# Substitutions at a minibinder interface

The target is the Activator of Hsp90 ATPase homologue 1/2-like C-terminal domain-containing protein from Bacillales.

Target sequence: MSRKCDCDTVESAFRKRVDGGMNNLTKFQINRPAQEVFEAFVDPEKIGNFWFSSSSARWEEGKSIMLFYDIYNAEVGITVHEIEVNKRIVFQWAGEENTVTITLNELDKATTIIEVNEEGFQENDPALLQKMIDNKEGWVYVLSCLKGYLEHGINTLREGLVK

Starting minibinder: LRFFMLRKLALSLVRIFMRQNPGVDPDDLEEFKNALERFLRRIGGDPDVDIDNDPFAQFFLFIFREVFLKEQERRRRQ

Predicted starting complex, target first:
């Protein structure tokens, strides 16, 4: 078997299998309409109740947004690739360049399943396992804060993200 | 849990760290680790940060140093 013959085809097939195993999917039920879940992320006046302290602007398709975290006096950029109002947000972290897909599936007018899928973890990363564990833990906590905020008006659970 | 947000904020934190630790040597891993440990205790208000005994903090040290080296190179080219 030639080491270079059909290398693009073999490499492509390998990446498809690896990429299929490199995502990190987190799902939560939020007992609120999808519109409320969507607005919690994209509205600079709402995100600080459960996650980052604020956004530089409303999240819009094609825009670069800065997310501020006041406790650390720190920030991170995202590029918003896709917005489907009340249904879907796709963005990419500027620093890590991982892509996040947020999908909102409304079960009924009072209930939404939010799915957060982060992709871009590299199979050959020596820190892969720790990054994926930490990432899952982080998304579970963020979505727990979101649920507390939207269902119960609690905006202090996000304080645990930094401890 | 705390490292999820720190990792997302790593570049911003590296820039703050560089200002607070001028001359820190990323090739002296023990010095770098100790400086990062003090930094993390300060910004998080958690006096119990102990990189040697926290596998997640150890992985954050690795990631943070990689971002540090990239930022150092970026500044050298400007």
């Amino acid at each position: 078997m030639s080491r270079k013959c059909d290398c693009d085809t073999v490499e492509s097939a390998f990446r498809k299998r690896v990429d299929g195993g490199m995502n990190n999917l987190t799902k939560f039920q939020i007992n609120r309409p999808a519109q409320e879940v969507f607005e919690a992320f994209v509205d600079p006046e709402k995100i600080g109740n459960f996650w980052f302290s604020s956004s530089s602007a409303r999240w819009e398709e094609g825009k670069s947004i800065m997310l501020f975290y006041d406790i650390y006096n720190a920030e991170v950029g995202i590029t918003v690739h896709e917005i489907e109002v009340n249904k879907r947000i796709v963005f990419q972290w500027a620093g890590e360049e991982n892509t996040v897909t947020i999908t909102l599936n409304e079960l009924d007018k009072a209930t939404t399943i939010i799915e957060v899928n982060e992709e871009g973890f590299q199979e050959n990363d020596p820190a892969l396992l720790q990054k994926m564990i930490d990432n899952k833990e982080g998304w579970v906590y963020v979505l727990s804060c979101l649920k507390g905020y939207l269902e119960h008006g609690i905006n202090t659970l996000r304080e645990g993200l930094v401890k | 849990l705390r490292f999820f947000m720190l990792r997302k904020l790593a570049l911003s934190l590296v820039r703050i760290f560089m200002r607070q630790n001028p001359g820190v040597d990323p090739d002296d891993l023990e010095e770098f680790k100790n400086a990062l440990e003090r930094f993390l205790r300060r910004i998080g208000g958690d006096p119990d940060v102990d990189i040697d005994n926290d596998p997640f903090a150890q992985f954050f040290l690795f990631i943070f140093r990689e971002v540090f080296l990239k930022e150092q190179e970026r500044r050298r080219r400007q």

All structures and effects described here are computed predictions, untested by experiment.

## Helix 1 and its neighbours

The first mutant carries Ile16Gln in binder helix 1, where isoleucine only grazes target Tyr72 and Asn73. Computationally, it binds more favorably than its parent, the starting design. Gln16 hydrogen-bonds to the backbone of both residues, probably satisfying polar groups that a hydrocarbon cannot. This mutant becomes the parent.

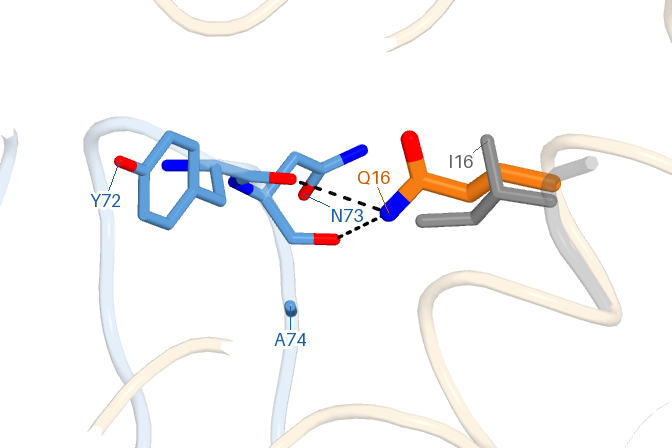
Ile16Gln beside target Tyr72, Asn73 and Ala74, with the old side chain gray, the new one orange and target residues blue. Here and below, any dashes link polar atoms that lie close in one sampled model; the discussion ignores those that don't recur across predictions.

Phe4Thr replaces a helix 1 ring lying against target Asn135 and Gly138. Set against the parent, its predicted binding is far inferior. No reliable pose emerges, but threonine is plausibly too small to cover the surface that glycine leaves open.

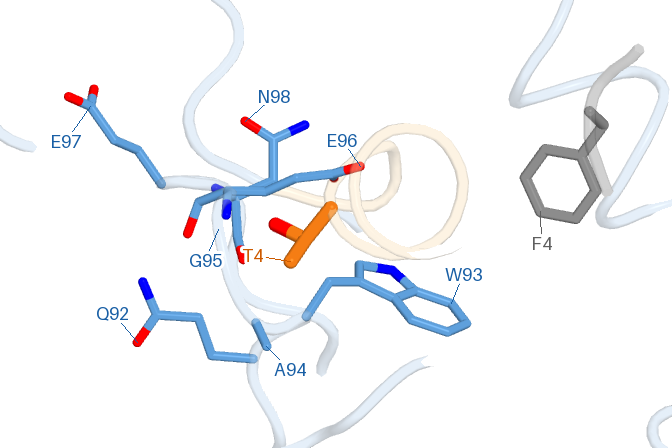
Phe4Thr laid onto the parent's pose, with target Gln92 through Asn98.

Ser12Leu alters a helix 1 serine that touches target Ala74 and Glu75 and hydrogen-bonds to the latter's backbone. The prediction classes it as strongly affinity-reducing. The binder cannot be placed with confidence; leucine lacks the hydroxyl and may crowd the target strand.

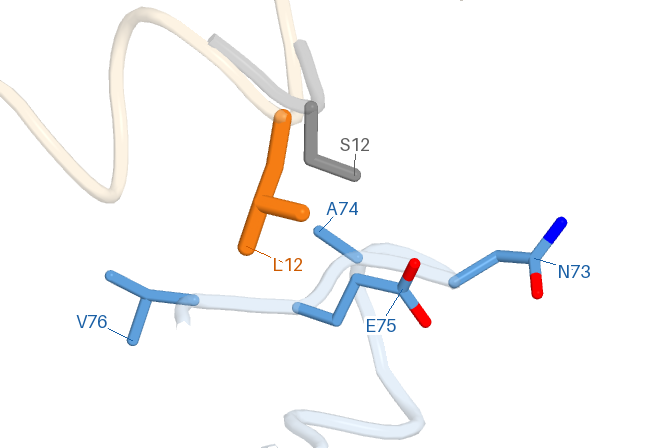
Ser12Leu laid onto the parent's pose, with target Asn73 through Val76.

The next mutant pairs Leu9Asp with Phe59Leu. Binder Leu9 rests on target Tyr69, Ala74, Glu75 and Val76, while Phe59, in helix 3, meets target Ala127, Gln130 and Lys131. The pair would seem to leave predicted affinity much lower, with no dependable pose. Burying a charge at position 9 is a likely cost, although neither substitution is tested alone.

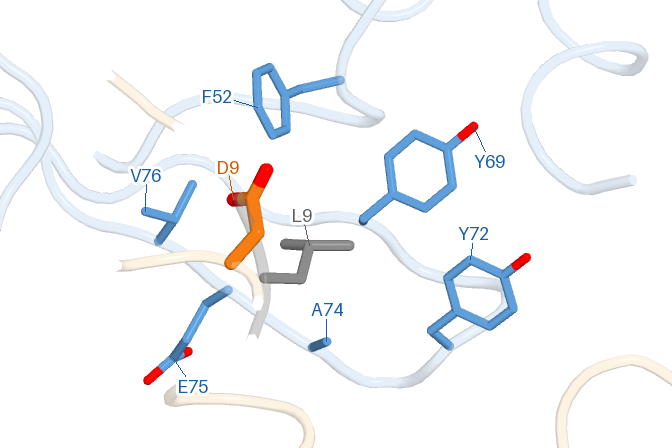
Leu9Asp laid onto the parent's pose, near target Tyr69, Ala74 and Val76.

Lys8Met removes a helix 1 lysine that leans on target Trp93 and forms salt bridges with Glu96 and Glu118. In the model, this mutant binds much less favorably than the parent. Its placement is uncertain; in this background, methionine may offer too little to repay the lost charge pairs.

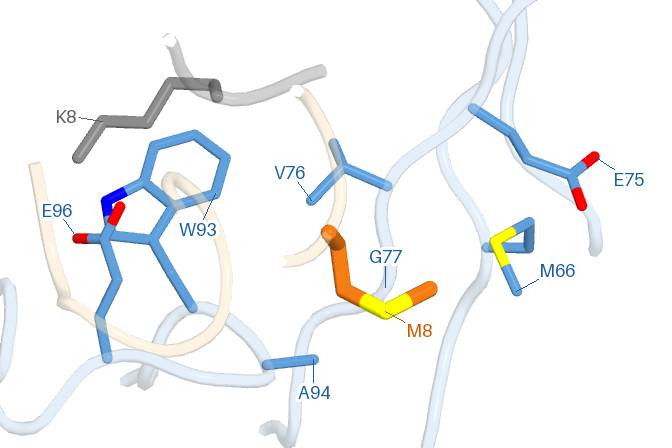
Lys8Met laid onto the parent's pose, near target Val76, Trp93 and Glu96.

Lys8Ile exchanges the same lysine, with its salt bridges, for a branched hydrocarbon. Its computed binding is far inferior to the parent's. Again no trustworthy pose appears, suggesting that this parent depends on the lysine's contacts.

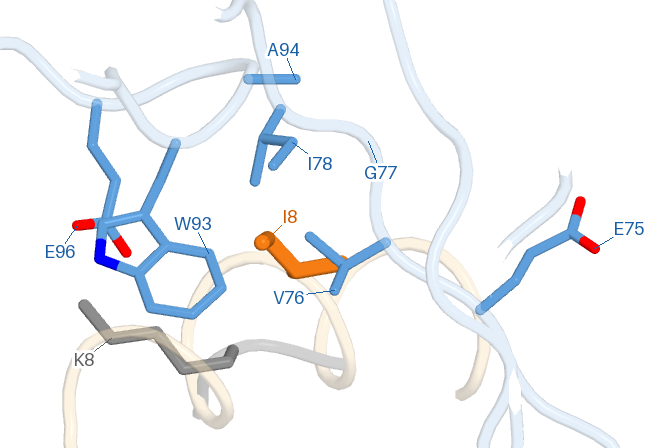
Lys8Ile laid onto the parent's pose, near target Val76, Trp93 and Glu96.

## Helix 2 and the patch around target Trp93

Gly44Thr adds a side chain in binder helix 2, where glycine just brushes target Tyr72. The mutant is classed as affinity-enhancing in the model and becomes the parent. Thr44 also makes only glancing contact, so its own interactions do not explain the gain. Elsewhere, binder Leu1 and Arg2 gain backbone hydrogen bonds to target Lys163 and Leu161, respectively, hinting at an indirect effect.

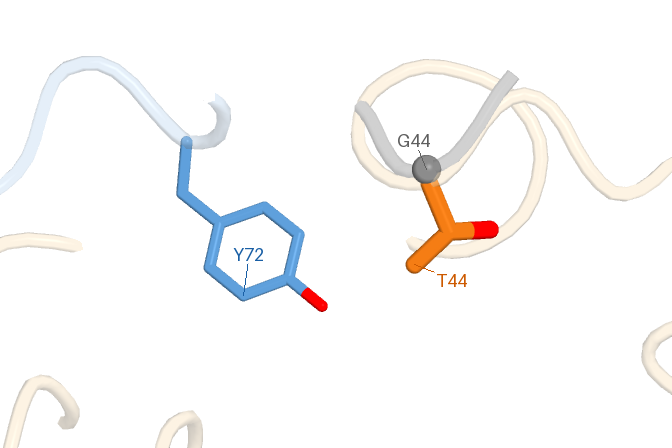
Gly44Thr beside target Tyr72.

Lys8Ile is now made in the Thr44 parent, whose lysine still contacts target Trp93, Glu96 and Glu118. It appears to leave predicted affinity higher, and is carried forward. Ile8 nestles against target Val76 and Trp93, while binder Arg2 gains contacts and Leu1 loses some. Perhaps nonpolar packing can replace the salt bridges once the binder is better anchored elsewhere. The same substitution can thus have opposite effects in different parents.

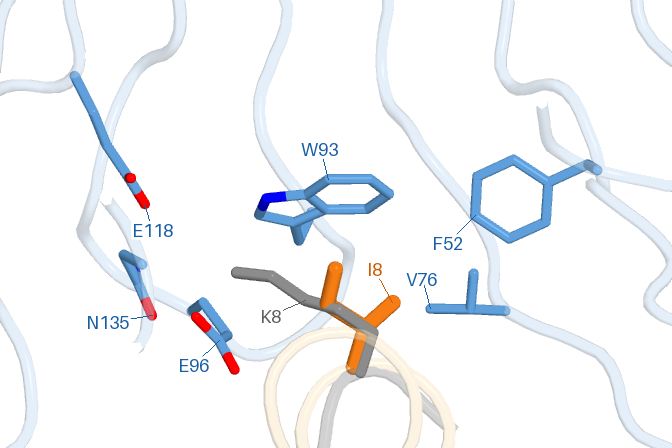
Lys8Ile among target Phe52, Val76, Trp93, Glu96 and Glu118.

## Around target Glu137

Arg2Asp comes with Leu11Pro. Arg2, in the binder's opening loop, touches target Glu137, Tyr141, Val162 and Lys163 and hydrogen-bonds to the Gly160 and Val162 backbones; binder Leu11 has no lasting target contact. Computationally, the mutant binds far less favorably than the parent. Asp2 touches only target Leu161. Repulsion from Glu137 and proline's disruption of binder helix 1 could both contribute.

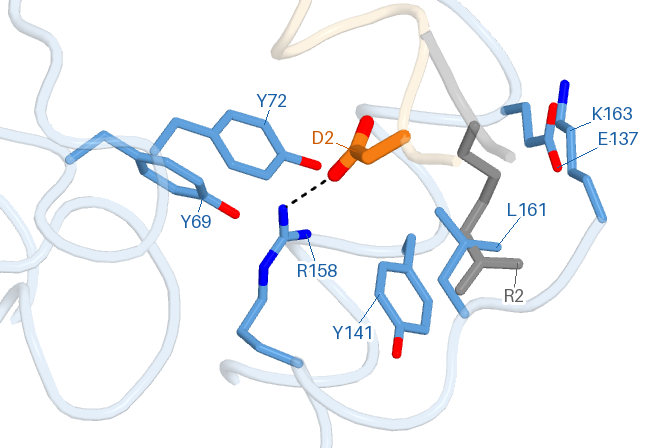
Arg2Asp near target Glu137, Tyr141, Leu161 and Lys163.

Phe56Arg and Ile63Asp both alter binder helix 3, where Phe56 lies against target Gln130 and Ile133, and Ile63 skims target Lys131. Set against the parent, the mutant's predicted binding is superior, and both substitutions are kept. Binder Arg56 and Arg2 each gain a salt bridge to target Glu137, while Asp63 scarcely reaches the target. Charge pairing is a plausible reason, though neither substitution can take sole credit.

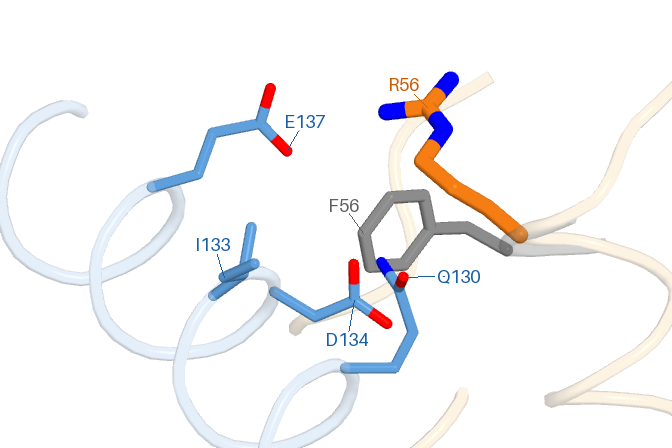
Phe56Arg beside target Gln130, Ile133, Asp134 and Glu137.

## The target's strand surface

Leu9Gln is combined with Phe59Tyr. Binder Leu9 sits among target Tyr69, Tyr72, Ala74, Glu75 and Val76, and Phe59 covers target Ala127 and Gln130. The predicted classification is strongly affinity-reducing. No convincing pose results; an amide may suit the largely nonpolar site poorly, but the added hydroxyl at position 59 could also matter.

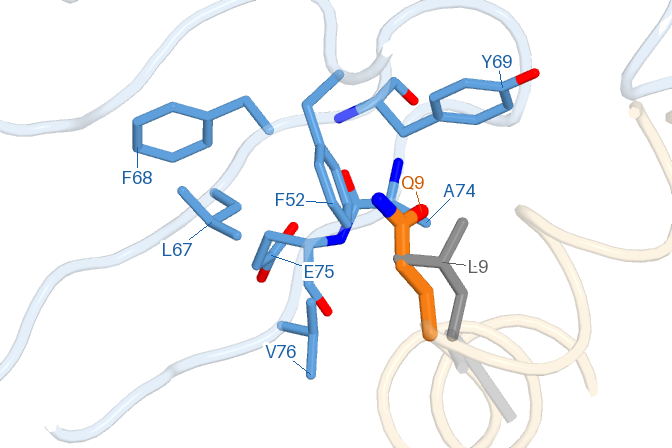
Leu9Gln laid onto the parent's pose, near target Phe52, Tyr69 and Val76.

Leu9His changes only that leucine, putting a polar ring against the same strands. It would seem to leave computed affinity much lower. His9 keeps most of leucine's neighbours, trading target Tyr72 for Phe52, but binder Arg2 loses its salt bridge and hydrogen bonds. As with aspartate and glutamine, polarity probably fits badly here, even when contact is maintained.

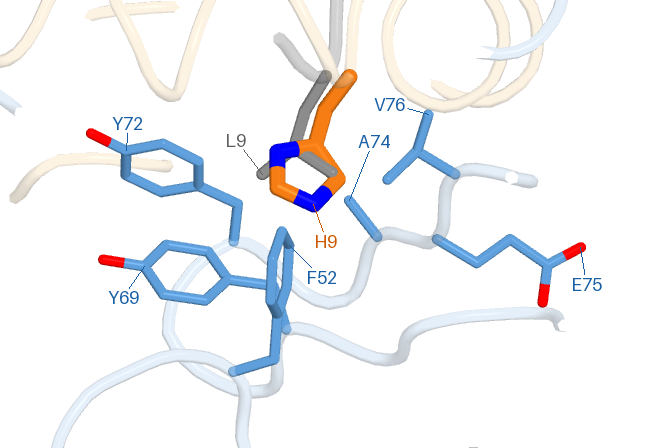
Leu9His among target Phe52, Tyr69, Tyr72 and Val76.

## The binder's N-terminal segment

Arg2Phe is paired with Ile43Gln. Binder Arg2 forms a salt bridge with target Glu137 and hydrogen-bonds to Gly160 and Val162, while Ile43, in helix 2, touches target Tyr72. In the model, the mutant binds less favorably than the parent. Phe2 contacts target Tyr72, Gly138, Tyr141, Leu161 and Val162, and Gln43 hydrogen-bonds to the Tyr72 backbone. These gains may not repay arginine's lost polar bonds, although the two effects cannot be separated.

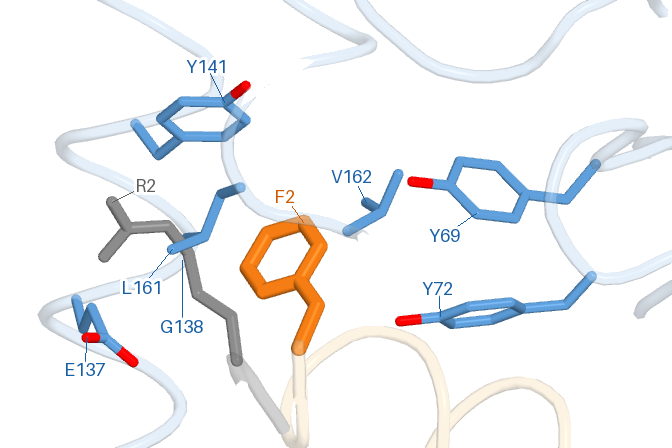
Arg2Phe near target Tyr72, Glu137, Tyr141 and Val162.

Met5Leu accompanies Gly45Asp. Met5, in binder helix 1, reaches target Trp51, Phe52, Tyr69 and Leu161; Gly45, in a binder loop, lightly touches target Lys163. Against the parent, predicted binding is far inferior. Leu5 meets only target Tyr69 and Tyr72, and Asp45 has no stable partner. Leucine may lack methionine's reach, though losing a flexible loop glycine could also hurt.

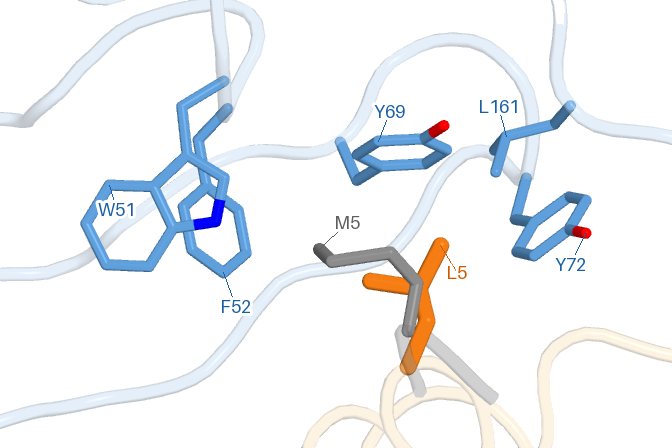
Met5Leu among target Trp51, Phe52, Tyr69, Tyr72 and Leu161.

Phe4Ile comes with Asp63Trp. Binder Phe4 now lies against target Asn135, Gly138, Trp139 and Val142, whereas Asp63 grazes target Ala127 and Lys131. The model classes the mutant as strongly affinity-reducing. Ile4 touches only target Glu137 and Gly138, and Trp63 rests on target Lys131. The result echoes Phe4Thr in suggesting that position 4 needs its ring, but tryptophan may share the blame.

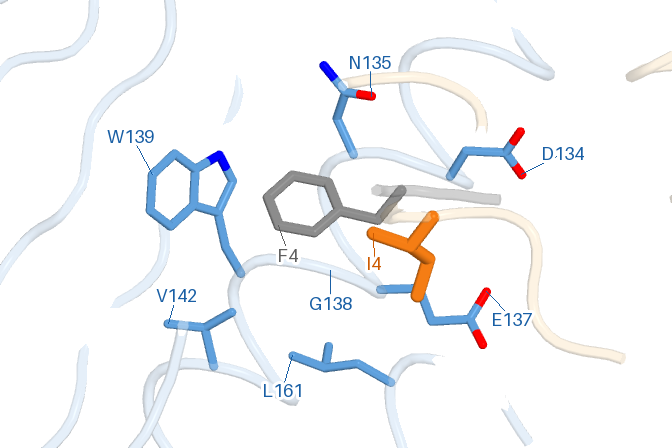
Phe4Ile near target Asn135, Glu137, Gly138, Trp139 and Val142.

## Helix 1 along the target strands

Ile8Lys restores lysine where the binder's isoleucine contacts target Phe52, Val76 and Trp93. It seems to leave predicted affinity about where it was, and the parent keeps Ile8. Lys8 touches target Trp93 and recovers the salt bridges to Glu96 and Glu118. In this background, charge pairing and nonpolar packing appear to be worth about the same.

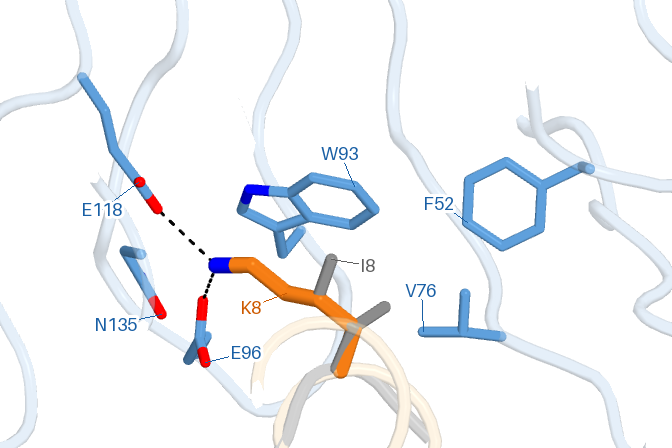
Ile8Lys among target Phe52, Val76, Trp93, Glu96 and Glu118.

Gln16Ala removes the binder amide that hydrogen-bonds to the backbone of target Tyr72 and Asn73. Computationally, the mutant binds less favorably than the parent. Ala16 makes no persistent contact, and binder Arg2 loses its salt bridge. Glutamine outperforms both isoleucine and alanine here, which points to its hydrogen bonds as the likely reason.

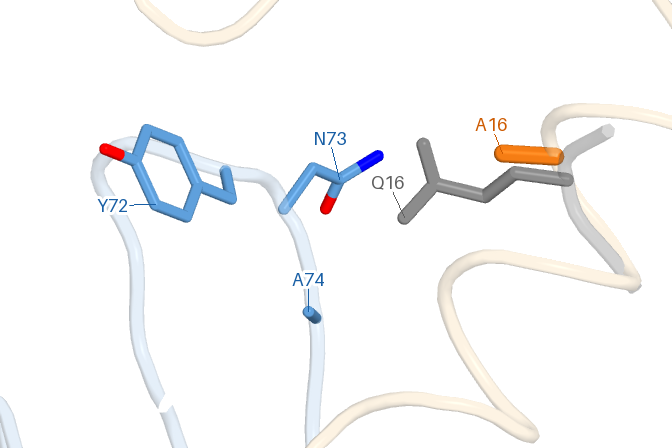
Gln16Ala beside target Tyr72, Asn73 and Ala74.

## The whole interface

The best design of the series carries Lys8Ile, Ile16Gln, Gly44Thr, Phe56Arg and Ile63Asp, and its predicted binding is far better than that of the starting design.

Its sequence: LRFFMLRILALSLVRQFMRQNPGVDPDDLEEFKNALERFLRRITGDPDVDIDNDPRAQFFLFDFREVFLKEQERRRRQ

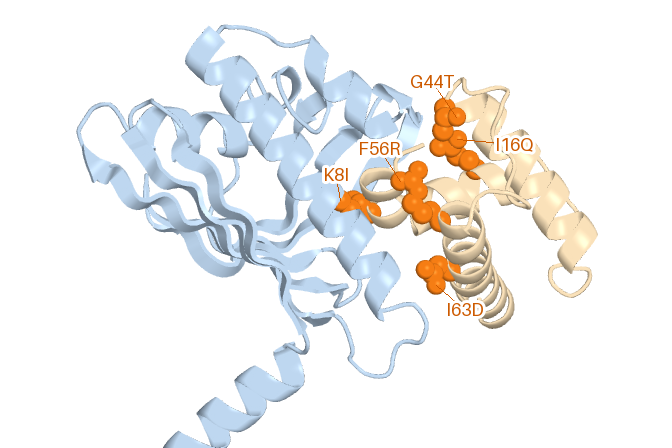
The final complex, with the target pale blue, the binder pale orange and side chains that differ from the start as orange spheres.

The predictions favor a nonpolar core on binder helix 1: an aromatic ring at position 4 over target Gly138, a long methionine at 5 reaching target Trp51 and Phe52, and leucine at 9 against the strands. Beside this core, they favor a small serine at 12 and glutamine at 16, both hydrogen-bonding to the target backbone. Arginines at binder positions 2 and 56 complement target Glu137, although their support, like that for Met5, comes from double mutants. Threonine is preferred to glycine at 44, possibly indirectly. Position 8 accepts either lysine or isoleucine in the final design, but isoleucine is tolerated only in the parents containing Thr44.

The same predictions argue against shrinking binder Phe4, placing polar groups at position 9, putting bulk at 12 or removing the amide at 16. More tentatively, they discourage replacing Arg2 or Met5, or introducing proline into helix 1.